# Mutating a minibinder against an Enterococcus asini iron chaperone

The target is an iron chaperone from Enterococcus asini.

Target sequence: MTIQERDPKQPKANAVYSGKVGKKSDSKTKQKTIAKPKATSKAAASKKAPANSEDAAVEAYLNAQPLERQGILRKVQQVIRQAAPDALEKISYGMPTFWQGKNLVHFANFKNHLSFYPTPPAIEHFAQELAGFKTSKGAVQFPYAKEIPYDLIEEITRWQVARQIKGE

Starting binder: EEEPDIEEELEELEEMLEILDEEEMEQFEEMMAAEAAAAAAAGKGGASSAAVRRVRRKVRQLRRVLRRRIRRLRRRRRRRQ

The two are predicted to dock like this:
Amino acid sequence: MTIQERDPKQPKANAVYSGKVGKKSDSKTKQKTIAKPKATSKAAASKKAPANSEDAAVEAYLNAQPLERQGILRKVQQVIRQAAPDALEKISYGMPTFWQGKNLVHFANFKNHLSFYPTPPAIEHFAQELAGFKTSKGAVQFPYAKEIPYDLIEEITRWQVARQIKGE
Amino acid sequence: EEEPDIEEELEELEEMLEILDEEEMEQFEEMMAAEAAAAAAAGKGGASSAAVRRVRRKVRQLRRVLRRRIRRLRRRRRRRQ
Repeated sequence: MTIQERDPKQPKANAVYSGKVGKKSDSKTKQKTIAKPKATSKAAASKKAPANSEDAAVEAYLNAQPLERQGILRKVQQVIRQAAPDALEKISYGMPTFWQGKNLVHFANFKNHLSFYPTPPAIEHFAQELAGFKTSKGAVQFPYAKEIPYDLIEEITRWQVARQIKGE
Repeated sequence: EEEPDIEEELEELEEMLEILDEEEMEQFEEMMAAEAAAAAAAGKGGASSAAVRRVRRKVRQLRRVLRRRIRRLRRRRRRRQ
């Protein structure tokens, strides 16, 4: 049951980004159990997540963004949460940040694009999938004039989680 | 809670900032100012002074980098004009 929760705001028809990128292997729900963070997996998540002081800072960031952007930004947050369910959320460098032993990804709203910072190894690994976007060593810009590639953001984040678990 | 290597993070962030234009860097600086203000408010509420100092030092270093980059972009834009 943990693999999918039907959110009416999440259209499953992100078909325009159908690259599929060989994510073939793994939606096996088992990956949700690797962490085993006992106290934080259940009681802390249900009660502490909204009351966590670092989660509150991320919420404040999102609430301060233009109203017309908040839906997209919260969907990005949700997608990253799905990919990194054991990560801690905080503000780092002024940006929402997901941390699990190291910083996994950051994202930030700008006037005309969403900036996504998945670190240099991810930019290099996903260079083909990112070829249509403006990138730097550790960053990529997703223009709001184009469709935001939620599936790619999720895939990059899962790749980062797997890297962190392997100790890279 | 581990303290990140600030020099490594600053270098990585500088690479990210090369993709931003002047207006976007100014917006980013405003984001950093808000983070600094939030950290100051937390210190008044009795939050750990070490955590507050760490956040404020990091923010100060990042804002210095941002301001230098903005000045550089303004000089390059003026020469192209």

Every structure and change in binding described here is computed, not measured.

## The first two helices

Is it deleterious to give the binder valine in place of Glu1 and Glu24, aspartate in place of Glu9 and tryptophan in place of Glu35? Yes, severely, by prediction. The mutant has no reliable pose, so the template (the best design so far) remains the starting binder. Glu24 and Glu35 hydrogen-bond to the target's His113 and Gly94 backbone, respectively, and losing those bonds may contribute.

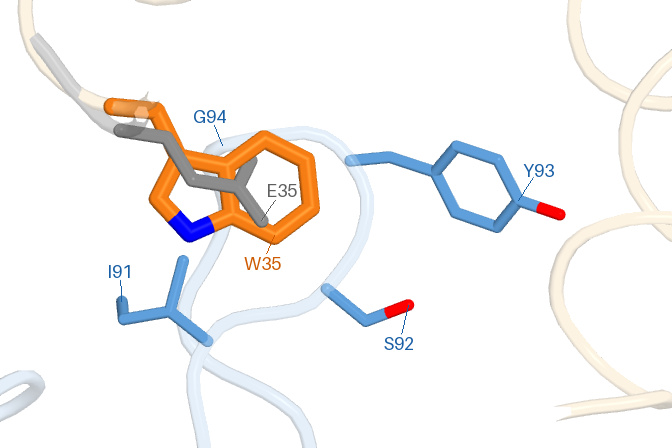
Tryptophan in place of Glu35, overlaid on the template's pose near target Ile91 and Gly94, with the old side chain gray, the new one orange and target residues blue. Only one of the repeated predictions is pictured each time, with dashes for its possible hydrogen bonds; some don't hold up in repeat predictions, and the text doesn't count them.

What should we expect from tryptophan in place of Met16? Binding is likely impaired. This first-helix residue leaves the target's Tyr117 for Met95, Phe110, Ser115 and Ala139. Despite those new neighbors, the rigid ring may fit less well than flexible methionine.

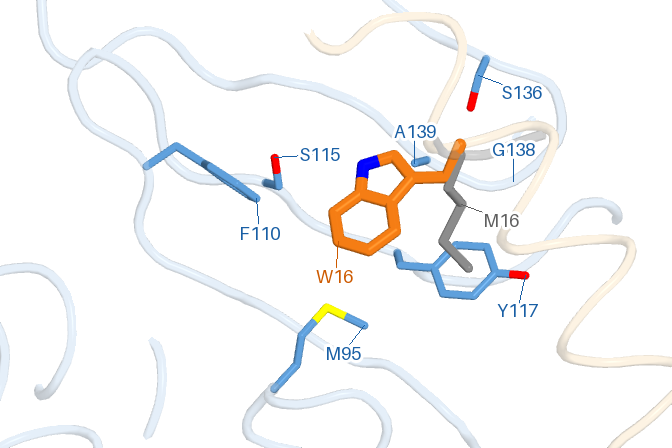
Tryptophan in place of Met16, with target Met95, Phe110 and Tyr117.

Do phenylalanine in place of Met16 and tyrosine in place of Glu24 hold the target more firmly? No, far less firmly in the model. No convincing complex emerges. The added rings may crowd the target's Tyr117 and Phe110, where the original side chains rest.

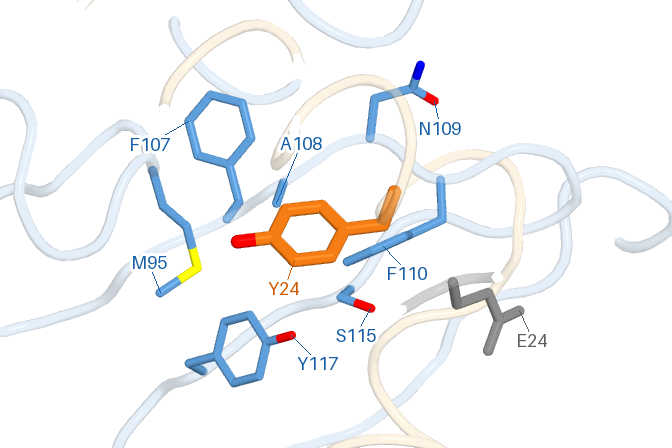
Tyrosine in place of Glu24, overlaid on the template's pose near target Asn109 and Phe110.

Does isoleucine in place of Met31 improve recognition? No, predicted recognition worsens. Methionine in the second helix lies against the target's Gly94, which isoleucine only grazes, and binder Gln27 loses its contact with target Phe110. A shorter, branched side chain probably lacks the reach.

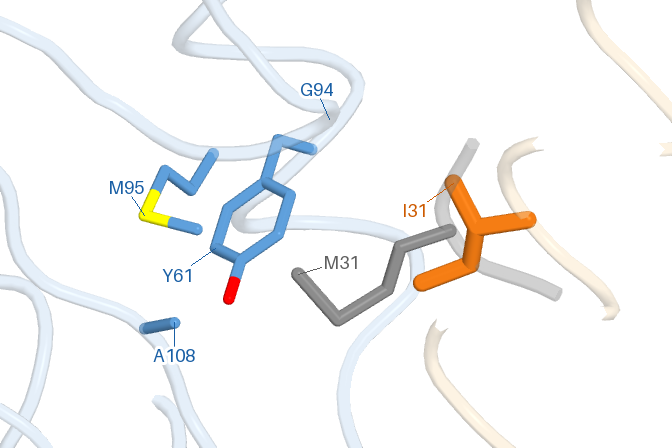
Isoleucine in place of Met31, with target Gly94 and Met95.

## The connecting loop and its flanking helices

How do serine in place of Glu9, proline in place of Glu12, alanine in place of Ile19 and isoleucine in place of Leu20 affect the bound state? It is predicted to be greatly destabilized, with no dependable pose. Proline could disrupt the first helix, while alanine trims away the loop side chain that nestles against the target's Lys134, Thr135, Ser136 and Gln141.

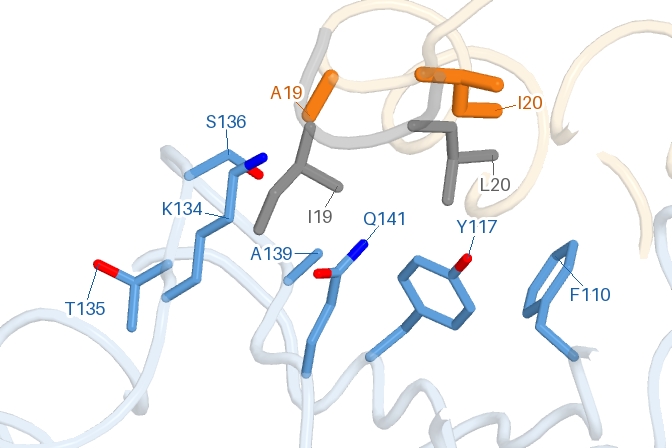
Alanine in place of Ile19 and isoleucine in place of Leu20, overlaid on the template's pose near target Phe110 and Gln141.

Are methionine in place of Ile6, lysine in place of Glu9, arginine in place of Met31 and alanine in place of Glu35 harmful? Yes, the predicted harm is large, and the docking becomes uncertain. Alanine's side chain cannot keep Glu35's hydrogen bond to target Gly94, and the added positive charges may suit the surface around target Tyr93 poorly.

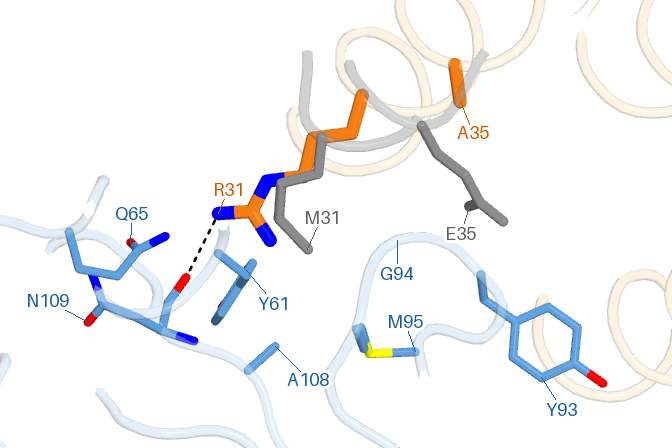
Arginine in place of Met31 and alanine in place of Glu35, with target Tyr93 and Gly94.

What is the outlook for aspartate in place of Glu12, valine in place of Leu13, tyrosine in place of Glu15 and leucine in place of Phe28? Binding is likely much weaker, and no clear pose survives. Leu13 and Phe28 both lean on the target's Tyr93, with Phe28 also meeting Met95 and Phe110, so shrinking both may hollow out this hydrophobic patch.

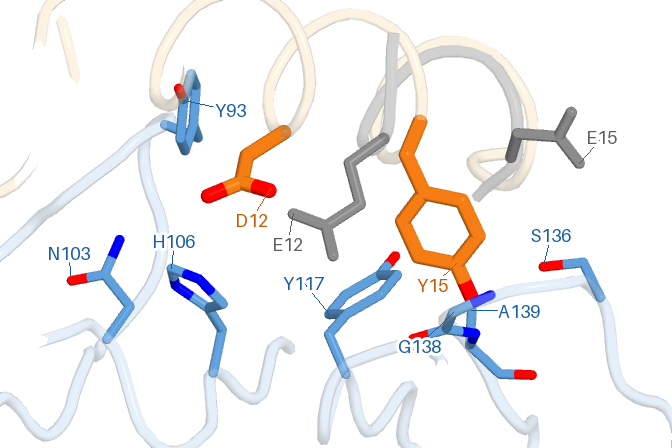
Tyrosine in place of Glu15 and aspartate in place of Glu12, overlaid on the template's pose near target Tyr117 and Ser136.

Is the grip firmer with alanine in place of Leu13, proline in place of Ile19, threonine in place of Glu24 and methionine in place of Phe28? No, it is modelled as far looser, without a trustworthy placement. The same patch loses bulk, and proline could distort the loop backbone that hydrogen-bonds to the target's Lys134 and Gln141.

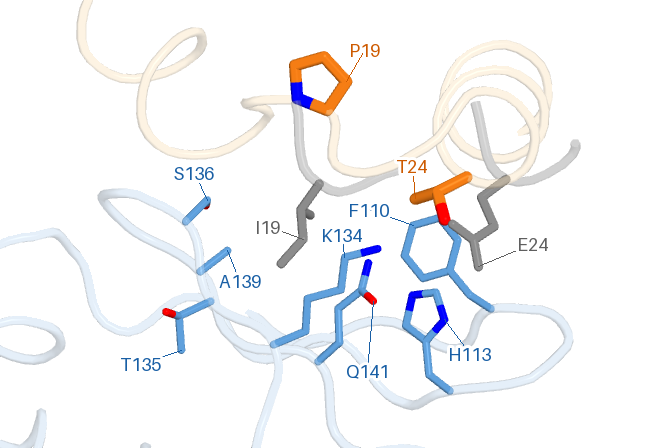
Proline in place of Ile19 and threonine in place of Glu24, with target His113, Lys134 and Gln141.

Do methionine in place of Ile19 and leucine in place of Glu23 sharpen recognition? No, predicted recognition falls steeply, leaving the pose unresolved. Leucine cannot form Glu23's salt bridge with the target's Lys111, and methionine reshapes the loop's main contact. Either could be responsible.

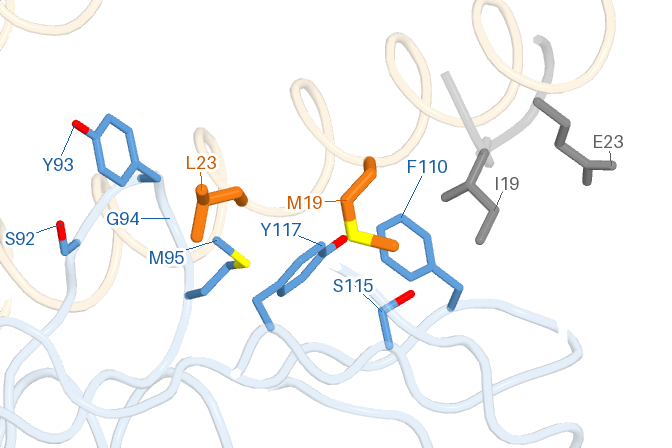
Methionine in place of Ile19 and leucine in place of Glu23, overlaid on the template's pose near target Met95 and Phe110.

What happens to the bound state with serine in place of Leu13 and arginine in place of Met31? It is heavily destabilized in the prediction, which finds no settled arrangement. Nonpolar contacts with the target's Tyr93 and Gly94 give way to polar side chains, which are probably costly to bury.

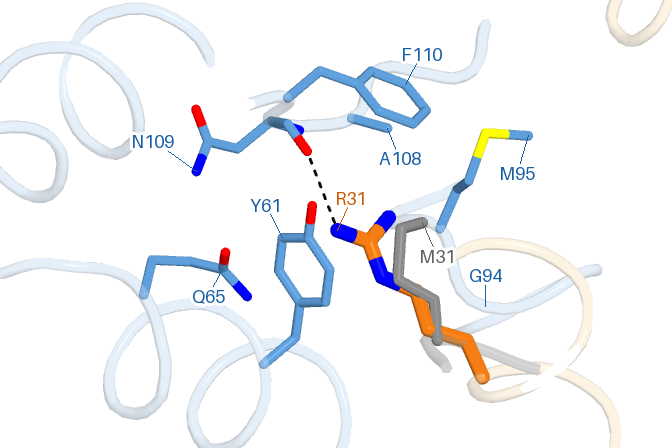
Arginine in place of Met31, with target Tyr61, Gln65 and Gly94.

Does binding suffer with tyrosine in place of Glu12, aspartate in place of Glu15, arginine in place of Glu24 and methionine in place of Gln27? Yes, predicted binding suffers greatly, and the pose is doubtful. Methionine cannot reproduce Gln27's hydrogen bond to the target's Asn109 backbone, and arginine reverses the charge beside target His113, though neither is tested alone.

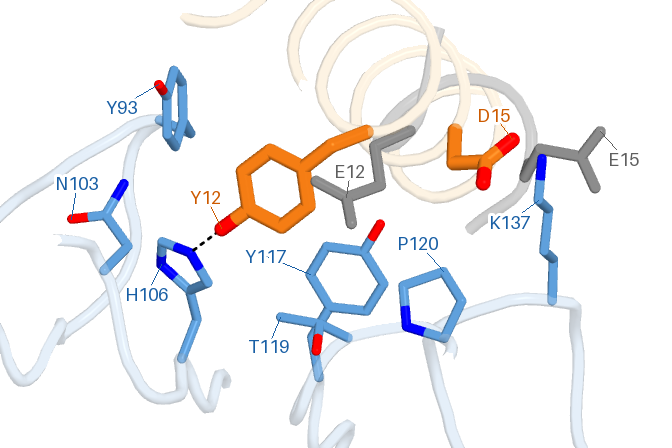
Tyrosine in place of Glu12 and aspartate in place of Glu15, with target Tyr93, Pro120 and Lys137.

How should aspartate in place of both Glu9 and Glu12, lysine in place of Met16 and tryptophan in place of Leu20 compare with the template? They are likely far worse, yielding no credible complex. Lysine brings charge to a nonpolar contact with target Tyr117, and tryptophan may be too bulky for Leu20's spot on target Phe110.

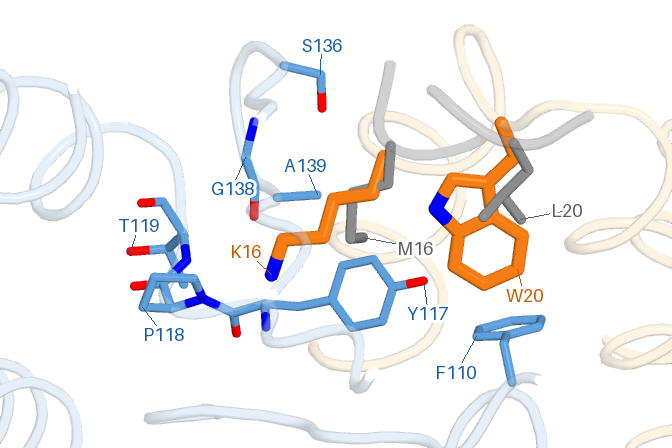
Lysine in place of Met16 and tryptophan in place of Leu20, overlaid on the template's pose near target Phe110 and Tyr117.

Is the target held more tightly with valine in place of Glu24 and aspartate in place of Glu35? No, much less tightly by prediction, with no well-defined pose. Valine cannot hydrogen-bond to target His113, aspartate may fall short of the target's Gly94 backbone, and both favor helices less than glutamate does.

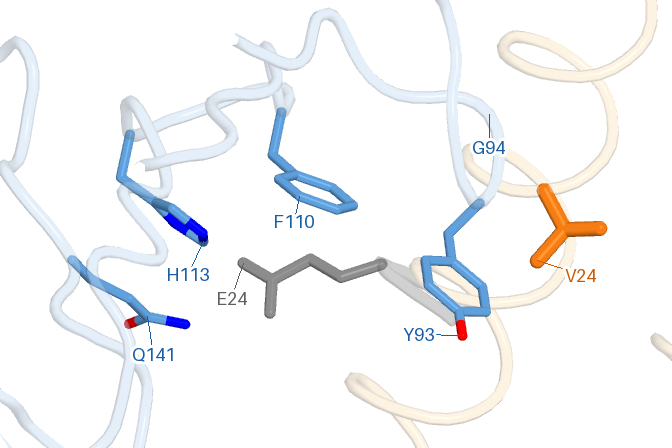
Valine in place of Glu24, overlaid on the template's pose near target Phe110 and His113.

## The third helix and the target's Tyr93

Do arginine in place of Ala51 and asparagine in place of Lys58 improve recognition? Yes, predicted recognition improves, and this mutant becomes the template. Neither original third-helix residue contacts the target consistently, and afterward only Arg51 brushes target Glu54. Binder Glu15 also shifts from target Lys137 to Pro120. These contacts do not explain the gain.

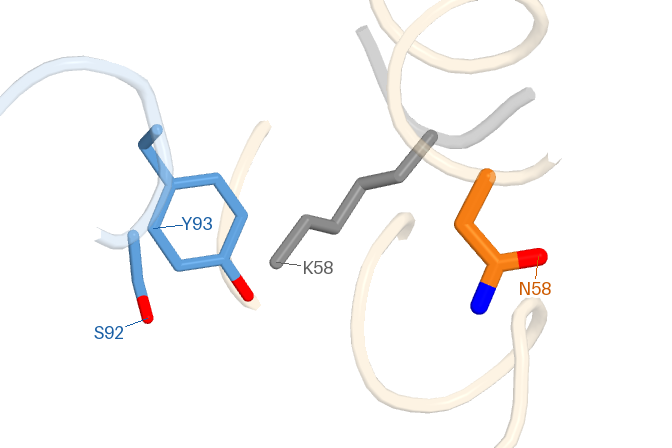
Asparagine in place of Lys58, with target Ser92 and Tyr93.

What does alanine in place of Glu9 do to the bound state? It is predicted to stabilize it, and the mutation joins the template. Both side chains rest on the target's Tyr93, so the benefit may come from removing a charge beside the ring, or from alanine's preference for helices.

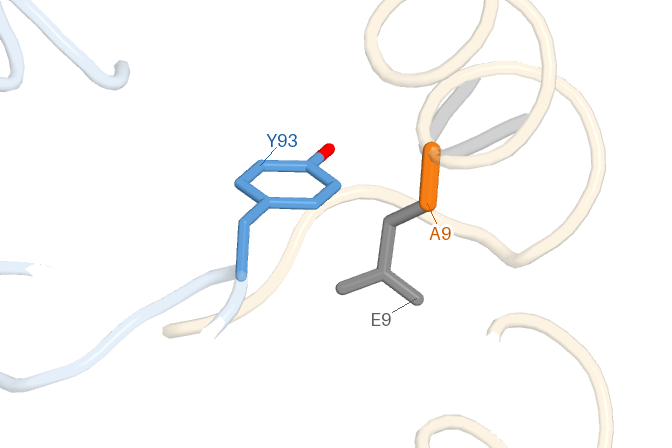
Alanine in place of Glu9, with target Tyr93.

## The N-terminus and the helix faces

Are isoleucine in place of both Glu1 and Glu15, aspartate in place of Glu24 and tyrosine in place of Met31 deleterious? No, they are predicted to be advantageous, and all are carried forward. Where Glu1 only skims target Trp99, Ile1 settles against Leu88, Lys90 and Trp99. Ile15 moves from target Pro120 to Gly138, while Asp24 keeps target Phe110 but loses His113.

Tyr31 retains target Gly94, gives up Met95 and hydrogen-bonds to Tyr61, Gln65 and the Asn109 backbone, which binder Gln27 releases. Binder Glu3 and Glu23 gain salt bridges with target Lys90 and Lys111, respectively, and binder Phe28 regains target Phe110. No single mutation can take the credit.

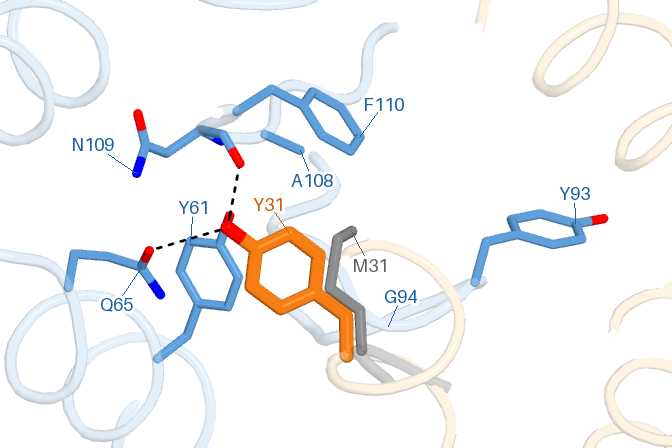
Tyrosine in place of Met31, with target Tyr61, Gln65 and Asn109.

What can we expect of tryptophan in place of Pro4, valine in place of Ala9, phenylalanine in place of Glu18 and glycine in place of Phe28? Binding is likely to be severely impaired, and the model cannot place the binder reliably. Glycine removes the ring that spans the target's Tyr93, Met95 and Phe110, a plausible cause among several.

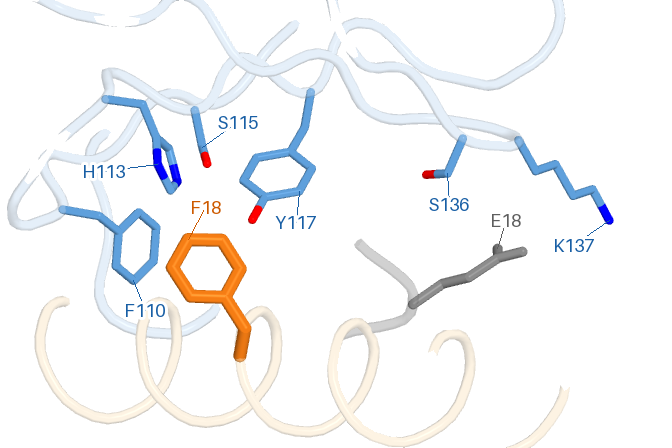
Phenylalanine in place of Glu18, overlaid on the template's pose near target Ser136 and Lys137.

Do asparagine in place of Glu2, aspartate in place of Glu18, leucine in place of Ile19 and methionine in place of Tyr31 make binding firmer? No, it is predicted to be about as firm, so the template stays. Asp18 adds a hydrogen bond to target Ser136, and Leu19 keeps the backbone bond to target Gln141 while losing Lys134 and Val140. Tyr31's hydrogen bonds disappear, but binder Gln27 recovers its bond to target Asn109. Gains and losses may cancel.

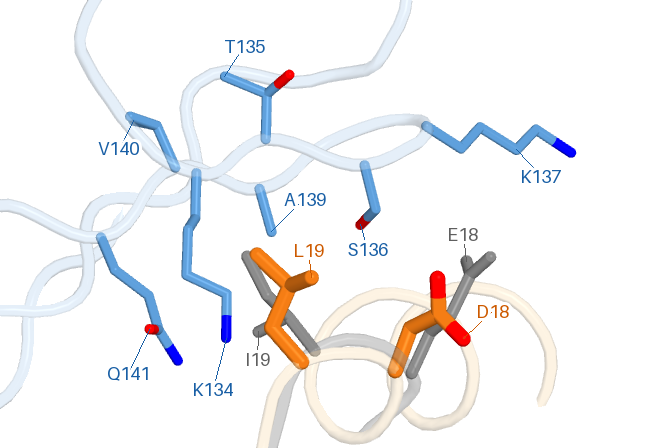
Leucine in place of Ile19 and aspartate in place of Glu18, with target Ser136 and Gln141.

## What the target wants

The best design carries Ile1, Ala9, Ile15, Asp24, Tyr31, Arg51 and Asn58. It has a confidently modelled interface and is predicted to bind far better than the starting binder.

Its sequence: IEEPDIEEALEELEIMLEILDEEDMEQFEEYMAAEAAAAAAAGKGGASSARVRRVRRNVRQLRRVLRRRIRRLRRRRRRRQ

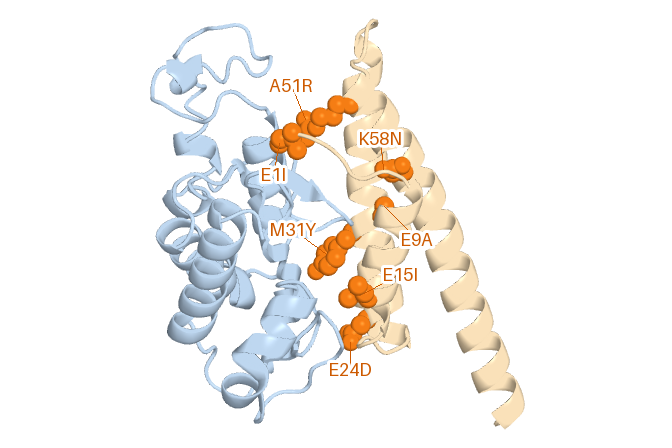
The final complex, with the target pale blue, the binder pale orange and side chains that differ from the start as orange spheres.

The predictions favor a hydrophobic center over the target's Tyr93, Met95 and Phe110, supplied by binder Met16, Leu20, Phe28 and Met32. Single mutations support alanine over glutamate at binder position 9, methionine over tryptophan at 16 and methionine over isoleucine at 31.

Evidence from combined mutations is less certain. It favors tyrosine or methionine at 31, isoleucine or leucine at 19 against the target's Ser136 and Gln141, and isoleucine at 1 and 15. Acidic binder residues suit the rim: Glu3 and Glu23 for target lysines, Glu35 for the target's Gly94 backbone, and glutamate or aspartate at 24.

The predictions argue against shrinking binder Leu13 or Phe28, placing positive charge at 16 or 31, and putting proline in the first helix or connecting loop, although each is tested only alongside other mutations.